The target is a DUF7718 domain-containing protein.

Target sequence: MKSSREPRRSERFVMTLTLDDEILVHLQRESGAVVKFSVQYRARIRGEWRPIVRFDTAHQHAHKDVCYPDGTQETQELELDNYGIALTHALRDVKMQWEFYRERYERWQNGT

Starting nanobody, numbered sequentially rather than by an antibody scheme: QVQLVESGGGSVQAGGSLRLSCAASGSTGLLFYMGWYRQAPGKQRELVAAILLFGPTKYADFVKGRFTISRDNAKNTVYLQMNSLKPEDTAVYYCKAEVLSSRDWGRFYDYWGQGTQVTVSS

The two are predicted to dock like this:
Amino acid sequence: MKSSREPRRSERFVMTLTLDDEILVHLQRESGAVVKFSVQYRARIRGEWRPIVRFDTAHQHAHKDVCYPDGTQETQELELDNYGIALTHALRDVKMQWEFYRERYERWQNGT
Amino acid sequence: QVQLVESGGGSVQAGGSLRLSCAASGSTGLLFYMGWYRQAPGKQRELVAAILLFGPTKYADFVKGRFTISRDNAKNTVYLQMNSLKPEDTAVYYCKAEVLSSRDWGRFYDYWGQGTQVTVSS
């Protein structure tokens, strides 16, 4: 059966890494194309959930935000023109590197 | 292109078990979603179970804990363990994959298997 309407699909996923580590994914697609996404690694540190690294398409381009305990963040532009490619990169990057991101955050928090 | 090959279907008496497998080959992208749908004669195709990259699962309400979906990412294969089968589970079961293609500007494409018959007799 053919649908004559192709509404934008909005999807949210939580991917549990450990009891204290998770990846949050928000995704919007339209007719198969990725039109918006957010991939965020969050960790529970000293009893509180903290954003550690976020990839998203805010401000009309893909970028990566490295979050610090004082609430500041360092933004890195991704030179990836296609949001599907950027989403793939983000998912793989966080899945492969979340332990290093957490360690860096904790070192910063401890003053080192 | 992605090709999906189902196996494990067949006939079983009520209360029995079957394990379906679906292997994906030819992928040039990320197998974001893999799942199972079923269609009985005269009915619409309906979701049975789905599993996402890195493990989140979803089950239709009628499954009620009887089926378990799992995934081996190294083999690009999804499995459906079906226990406590009932005659109303009789249907053609289809494997589906939603692939985030790296070739076609990062678009999602749906791929379907040819289906495997599951028949549960009283």

All structures and binding effects described here are predicted by computation, not measured.

## Histidine at 54

How does the binder respond to Phe54His? The mutation is computed to be unfavorable against the starting design, which is the current lead. Phe54 rests against target Met15 and Lys95, contacts that a smaller, more polar ring may suit less well. The variant cannot be reliably placed on the target.

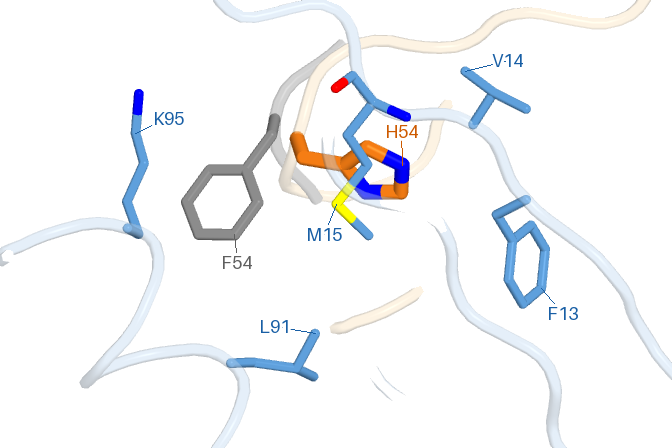
Phe54His overlaid on the lead's pose, with the old side chain gray, the new one orange, and target Phe13, Val14, Met15, Leu91 and Lys95 blue. Throughout, dashed lines are the polar contacts of just the one model drawn; the discussion ignores those that don't recur across predictions.

## Two leucines

What about Leu30Asn + Leu53Phe? This pair is computed to be unfavorable. In the lead, Leu30 grazes target Thr88, Leu91 and Arg92, while Leu53 has no consistent partner. The variant's placement is uncertain, and neither mutation can be blamed alone.

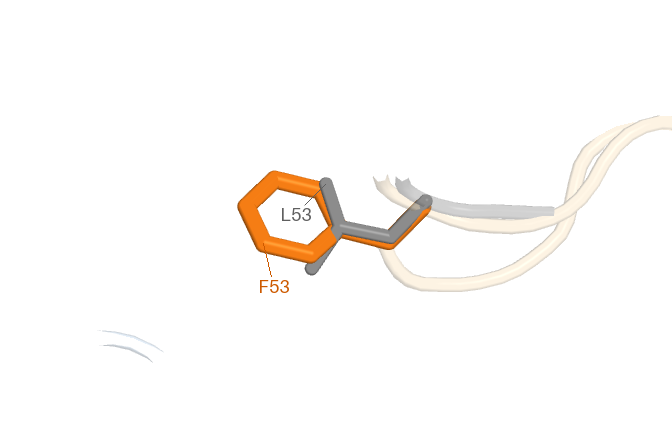
Leu53Phe overlaid on the lead's pose, with no target residue near enough to draw.

## Glycine and tyrosine

Does Leu30Gly + Phe108Tyr help? No, the computed effect is unfavorable. Binder Phe108 lies against target Leu27, Arg29, Gly32 and Val34, with a backbone hydrogen bond to that glycine. An added hydroxyl might fit poorly there, or Gly30 might loosen the binder's CDR1 loop, but no dependable pose settles the matter.

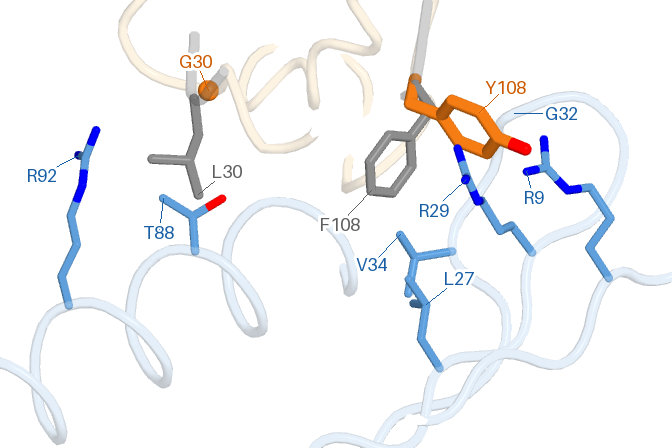
Leu30Gly + Phe108Tyr on the lead's pose, near target Leu27, Arg29, Gly32, Val34, Thr88 and Arg92.

## Methionine at 54

Is Phe54Met a useful exchange? It is computed to be unfavorable, with no clear binding arrangement. Since methionine and histidine both fall short, the surface at target Met15 and Lys95 may prefer a side chain that is both hydrophobic and aromatic.

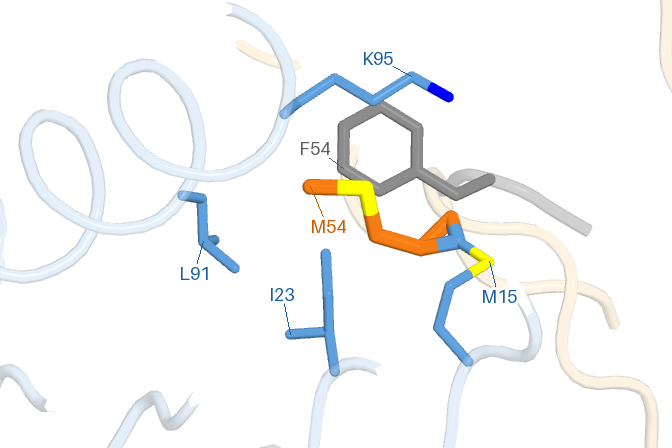
Phe54Met beside target Met15, Ile23, Leu91 and Lys95.

## Glutamine at 100

What does Leu100Gln do? The prediction is unfavorable. Binder Leu100 sits against Leu87 and Thr88 on a target helix, where a polar amide is plausibly harder to bury. The glutamine's own contacts remain unresolved.

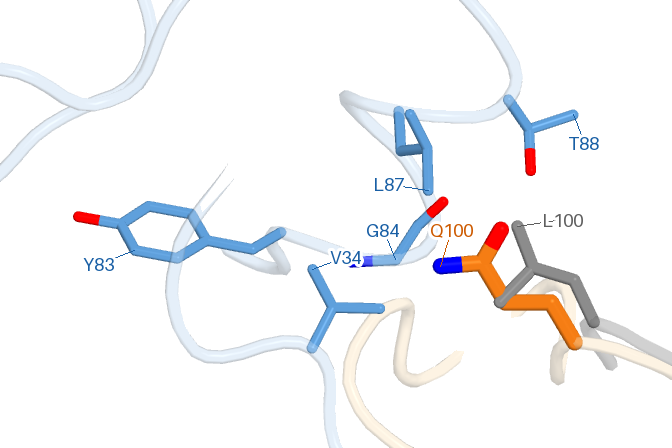
Leu100Gln on the lead's pose, near target Gly84, Leu87 and Thr88.

## Hydrophobic exchanges

How does Phe32Leu + Leu52Met fare? It is computed to be about neutral, so the lead stays. Binder Phe32 contacts target Phe13, Leu27 and Leu91, whereas leucine only brushes the first two. Met52 preserves Leu52's contact with target Phe13. The contacts do not explain why the thinner packing is tolerated.

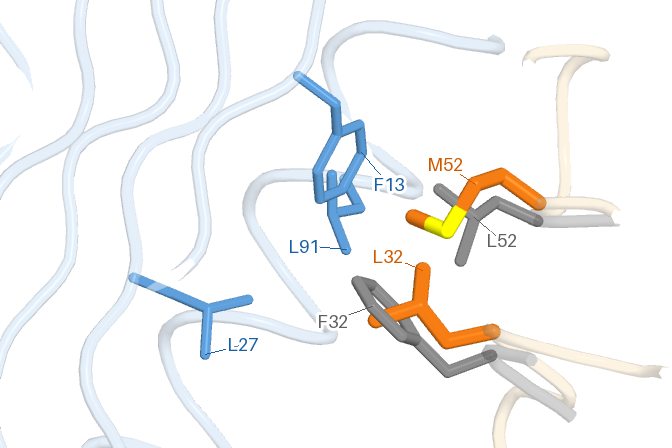
Phe32Leu + Leu52Met beside target Phe13, Leu27 and Leu91.

## Positions 32 and 107

And Phe32Leu + Arg107Glu? This combination is computed to be unfavorable and yields no trustworthy pose. Binder Arg107 hydrogen-bonds to the backbone of target Ser31 and leans on target Gly32. Because Phe32Leu is tolerated in the previous variant, the charge reversal is a reasonable suspect, though it is not tested alone.

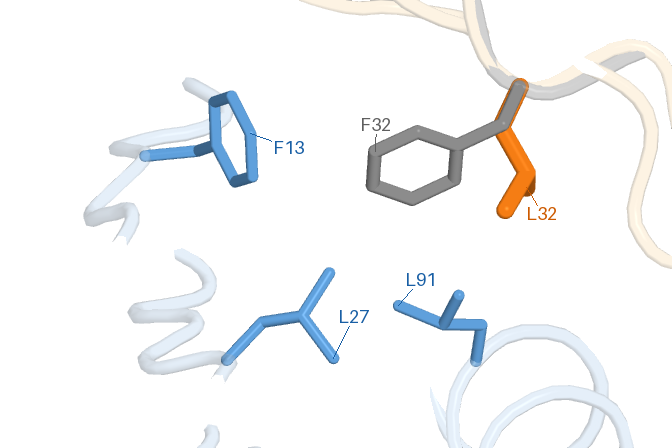
Phe32Leu on the lead's pose, near target Phe13, Leu27 and Leu91.

## Lysine at 100

Does Leu100Lys suit the target? It is computed to be unfavorable, and the binder's position becomes uncertain. Together with the glutamine result, this suggests that target Leu87 and Thr88 prefer a nonpolar neighbor to one that must give up water to fit.

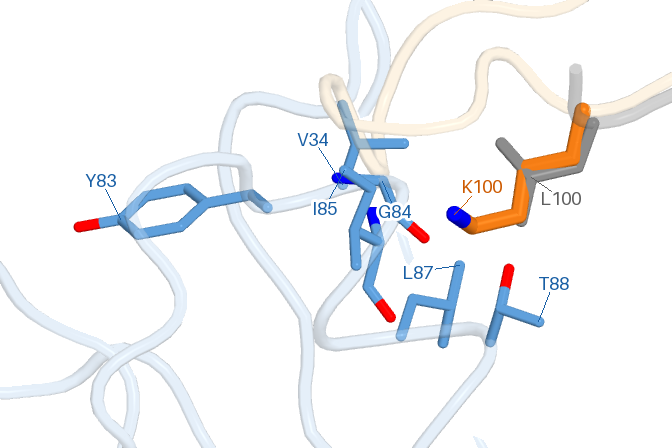
Leu100Lys on the lead's pose, near target Gly84, Ile85, Leu87 and Thr88.

## Positions 56 and 105

What follows from Pro56Asn + Trp105Asp? The pair is computed to be strongly favorable and becomes the current lead. Binder Pro56 touches target Met15, while Asn56 hydrogen-bonds to the backbone of target Val14, plausibly a good use of an amide beside a strand. Asp105 keeps Trp105's backbone hydrogen bond to target Asn82. Either mutation, or both, could account for the gain.

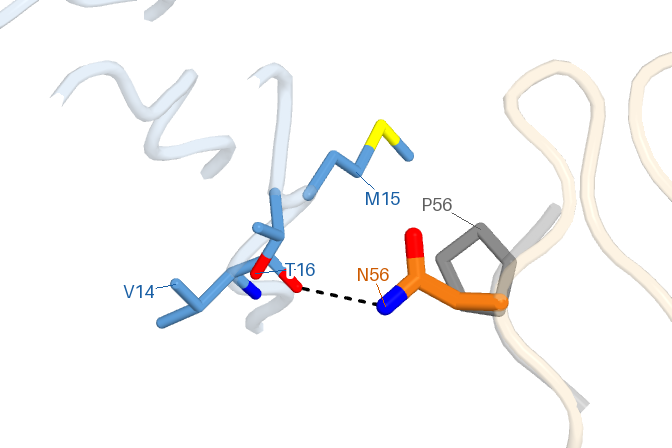
Pro56Asn beside target Val14, Met15 and Thr16.

## Two phenylalanines

How does this lead take Phe32Leu + Phe54Leu? The computed result is strongly unfavorable. Binder position 32 keeps target Phe13 but loses Leu27. Position 54 keeps target Met15 but trades Leu91 and Lys95 for Val14, and binder Leu30 leaves target Thr88. The smaller side chains seem unable to span the target's strands and helix.

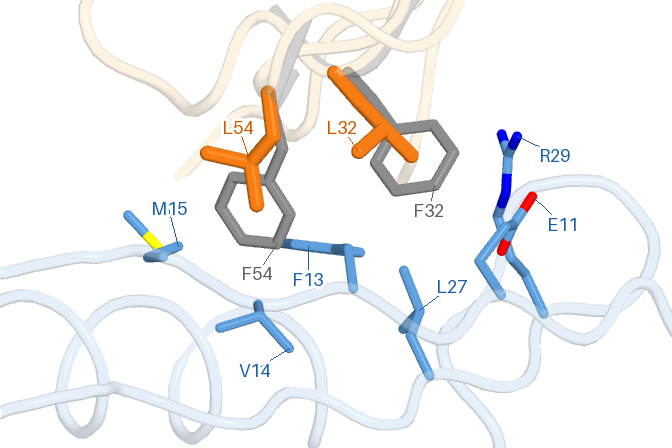
Phe32Leu + Phe54Leu, with the old binder laid onto the new pose, near target Phe13, Val14, Met15 and Leu27.

## Phenylalanine at 53

What does Leu53Phe do alone? It is computed to be favorable and is carried forward. Where leucine only skims target Leu91, the larger ring settles against Leu91 and Lys95, and its backbone hydrogen-bonds to Lys95. Elsewhere, binder Leu30 reaches target Leu91, Phe108 reaches target Leu87, and the Asp104 backbone bonds to target Asn82. The earlier loss with this mutation may therefore reflect Leu30Asn or the different lead.

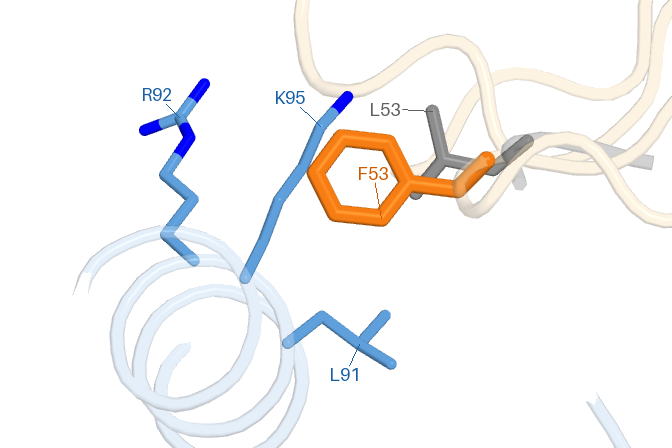
Leu53Phe beside target Leu91, Arg92 and Lys95.

## Tyrosine and proline

Where does Phe53Tyr + Leu100Pro land? It is computed to be strongly unfavorable, with no reliable placement. Both positions face the target helix, where the lead's Leu100 covers target Gly84, Leu87 and Thr88. Proline might distort CDR3, or the tyrosine hydroxyl might disturb the ring's fit.

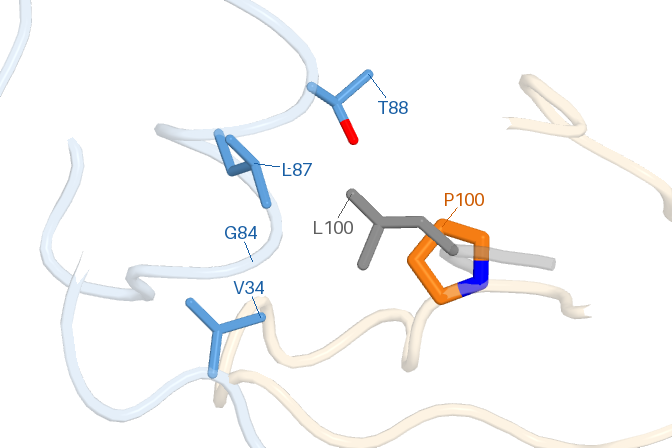
Leu100Pro on the lead's pose, near target Val34, Gly84, Leu87 and Thr88.

## Positions 102 and 108

Does Ser102Asp + Phe108Met shift the balance? The pair is computed to be roughly neutral and is not kept. Binder position 102 loses a faint touch on target Ile85. Met108 retains target Leu27, Arg29 and the Gly32 backbone bond but sheds the ring's other packing, and Leu100 leaves target Gly84 and Thr88. New contacts may compensate: binder Phe32 meets target Met15, and Asp110 forms a salt bridge with target Arg29.

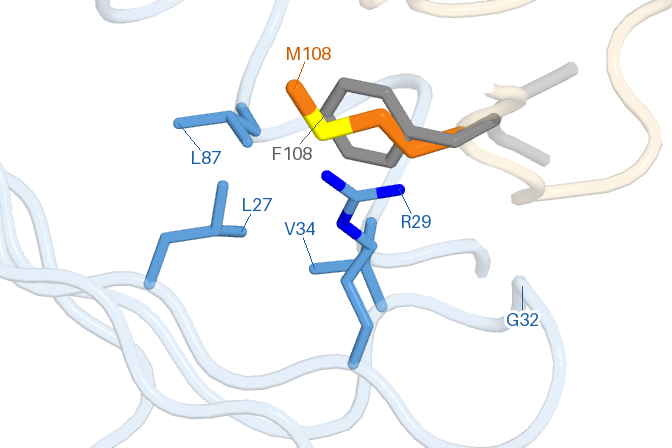
Phe108Met beside target Leu27, Arg29, Gly32, Val34 and Leu87.

## Positions 103 and 105

What happens with Arg103Ala + Asp105Trp? The computation finds it unfavorable. Binder position 103 loses its glancing contact with target Ile85. Trp105 keeps the backbone bond to target Asn82, but binder Asp104 loses its own. Aspartate may suit this loop better than tryptophan, although position 105 never changes alone.

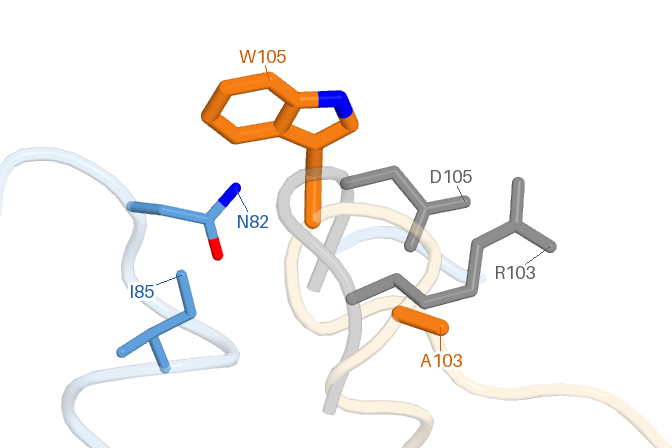
Arg103Ala + Asp105Trp beside target Asn82 and Ile85.

## Positions 33 and 103

How about Tyr33Arg + Arg103Ser? Computed to be favorable, this variant becomes the current lead. Binder Tyr33 has no stable contact, whereas Arg33 forms a salt bridge with target Glu11 and lies against target Phe13. These gains appear to outweigh nearby like charges on target Arg9 and Arg29, and the loss of Asp104's bond to target Asn82. Ser103 has no regular partner, but may still contribute.

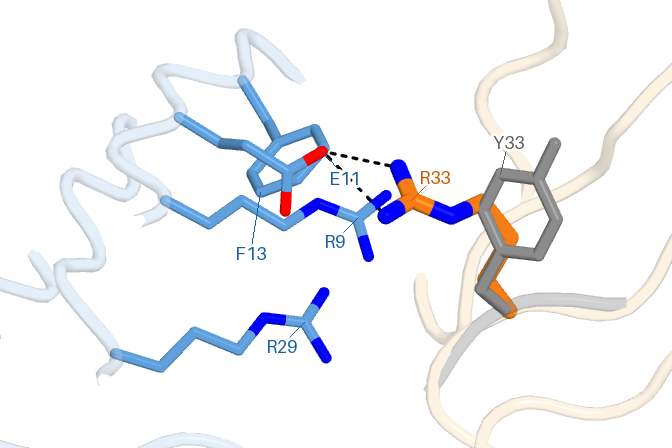
Tyr33Arg beside target Arg9, Glu11, Phe13 and Arg29.

## Positions 32 and 52

What comes of Phe32Leu + Leu52Asn? The change is computed to be unfavorable. Binder Leu32 merely grazes target Leu91, and binder positions 32, 33 and 52 all lose target Phe13. Comparison with the neutral Leu52Met pairing, made on an earlier lead, suggests that position 52 should stay hydrophobic.

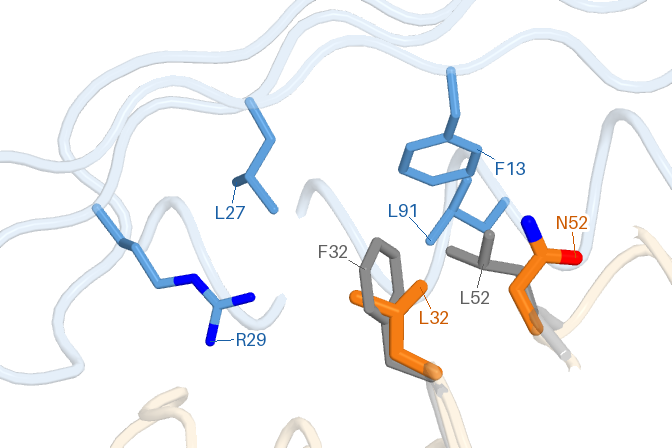
Phe32Leu + Leu52Asn beside target Phe13, Leu27, Arg29 and Leu91.

## Positions 33 and 56

Does Arg33Trp + Asn56Asp improve on the lead? No, it is computed to be unfavorable. Binder Trp33 still contacts target Phe13 but offers target Glu11 a hydrogen bond instead of a salt bridge. Asn56, which in this lead rests on target Met15, becomes an aspartate that scarcely reaches target Phe13 and Val14. Leu30 also loses target Thr88, and Phe53 loses target Arg92 and its backbone bond to Lys95, suggesting a wider disturbance.

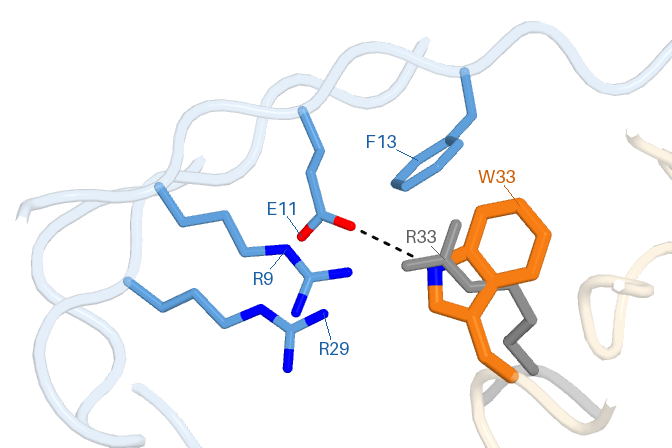
Arg33Trp beside target Arg9, Glu11, Phe13 and Arg29.

## What the target wants

The best design carries Tyr33Arg + Leu53Phe + Pro56Asn + Arg103Ser + Trp105Asp. It is computed to be far more favorable than the start, with a confidently predicted interface.

Final sequence: QVQLVESGGGSVQAGGSLRLSCAASGSTGLLFRMGWYRQAPGKQRELVAAILFFGNTKYADFVKGRFTISRDNAKNTVYLQMNSLKPEDTAVYYCKAEVLSSSDDGRFYDYWGQGTQVTVSS

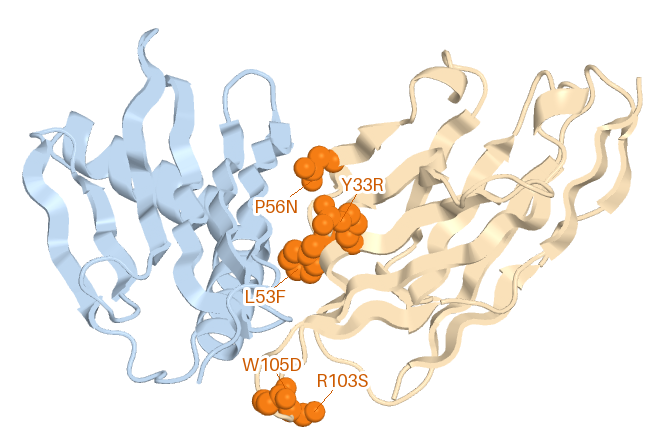
The final complex, with the target pale blue, the binder pale orange and the mutated side chains as orange spheres.

The predictions favor a hydrophobic surface spanning the target's strands and helix. Binder Phe32 and Leu52 cover target Phe13, Phe54 links target Met15 and Ile23 to Leu91 and Lys95, and binder Phe53, Leu30 and Leu100 line the helix. Phe108 covers target Leu27 and Val34, though methionine is tolerated there in one pairing, as is leucine at 32.

Around this core, they favor matched polar groups: binder Arg33 opposite target Glu11, Glu98 opposite target Arg9 and Arg29, and Arg107 at the backbone of target Ser31. The small polar binder residues Asn56 and Asp105 are favored as a pair, and the backbones of 105 and 108 hold target Asn82 and Gly32, respectively.

The predictions argue against replacing phenylalanine at binder position 54 or placing polar side chains at 100. Less certainly, since the evidence comes from paired mutations, they also discourage proline at 100, a polar residue at 52 and a negative charge at 107.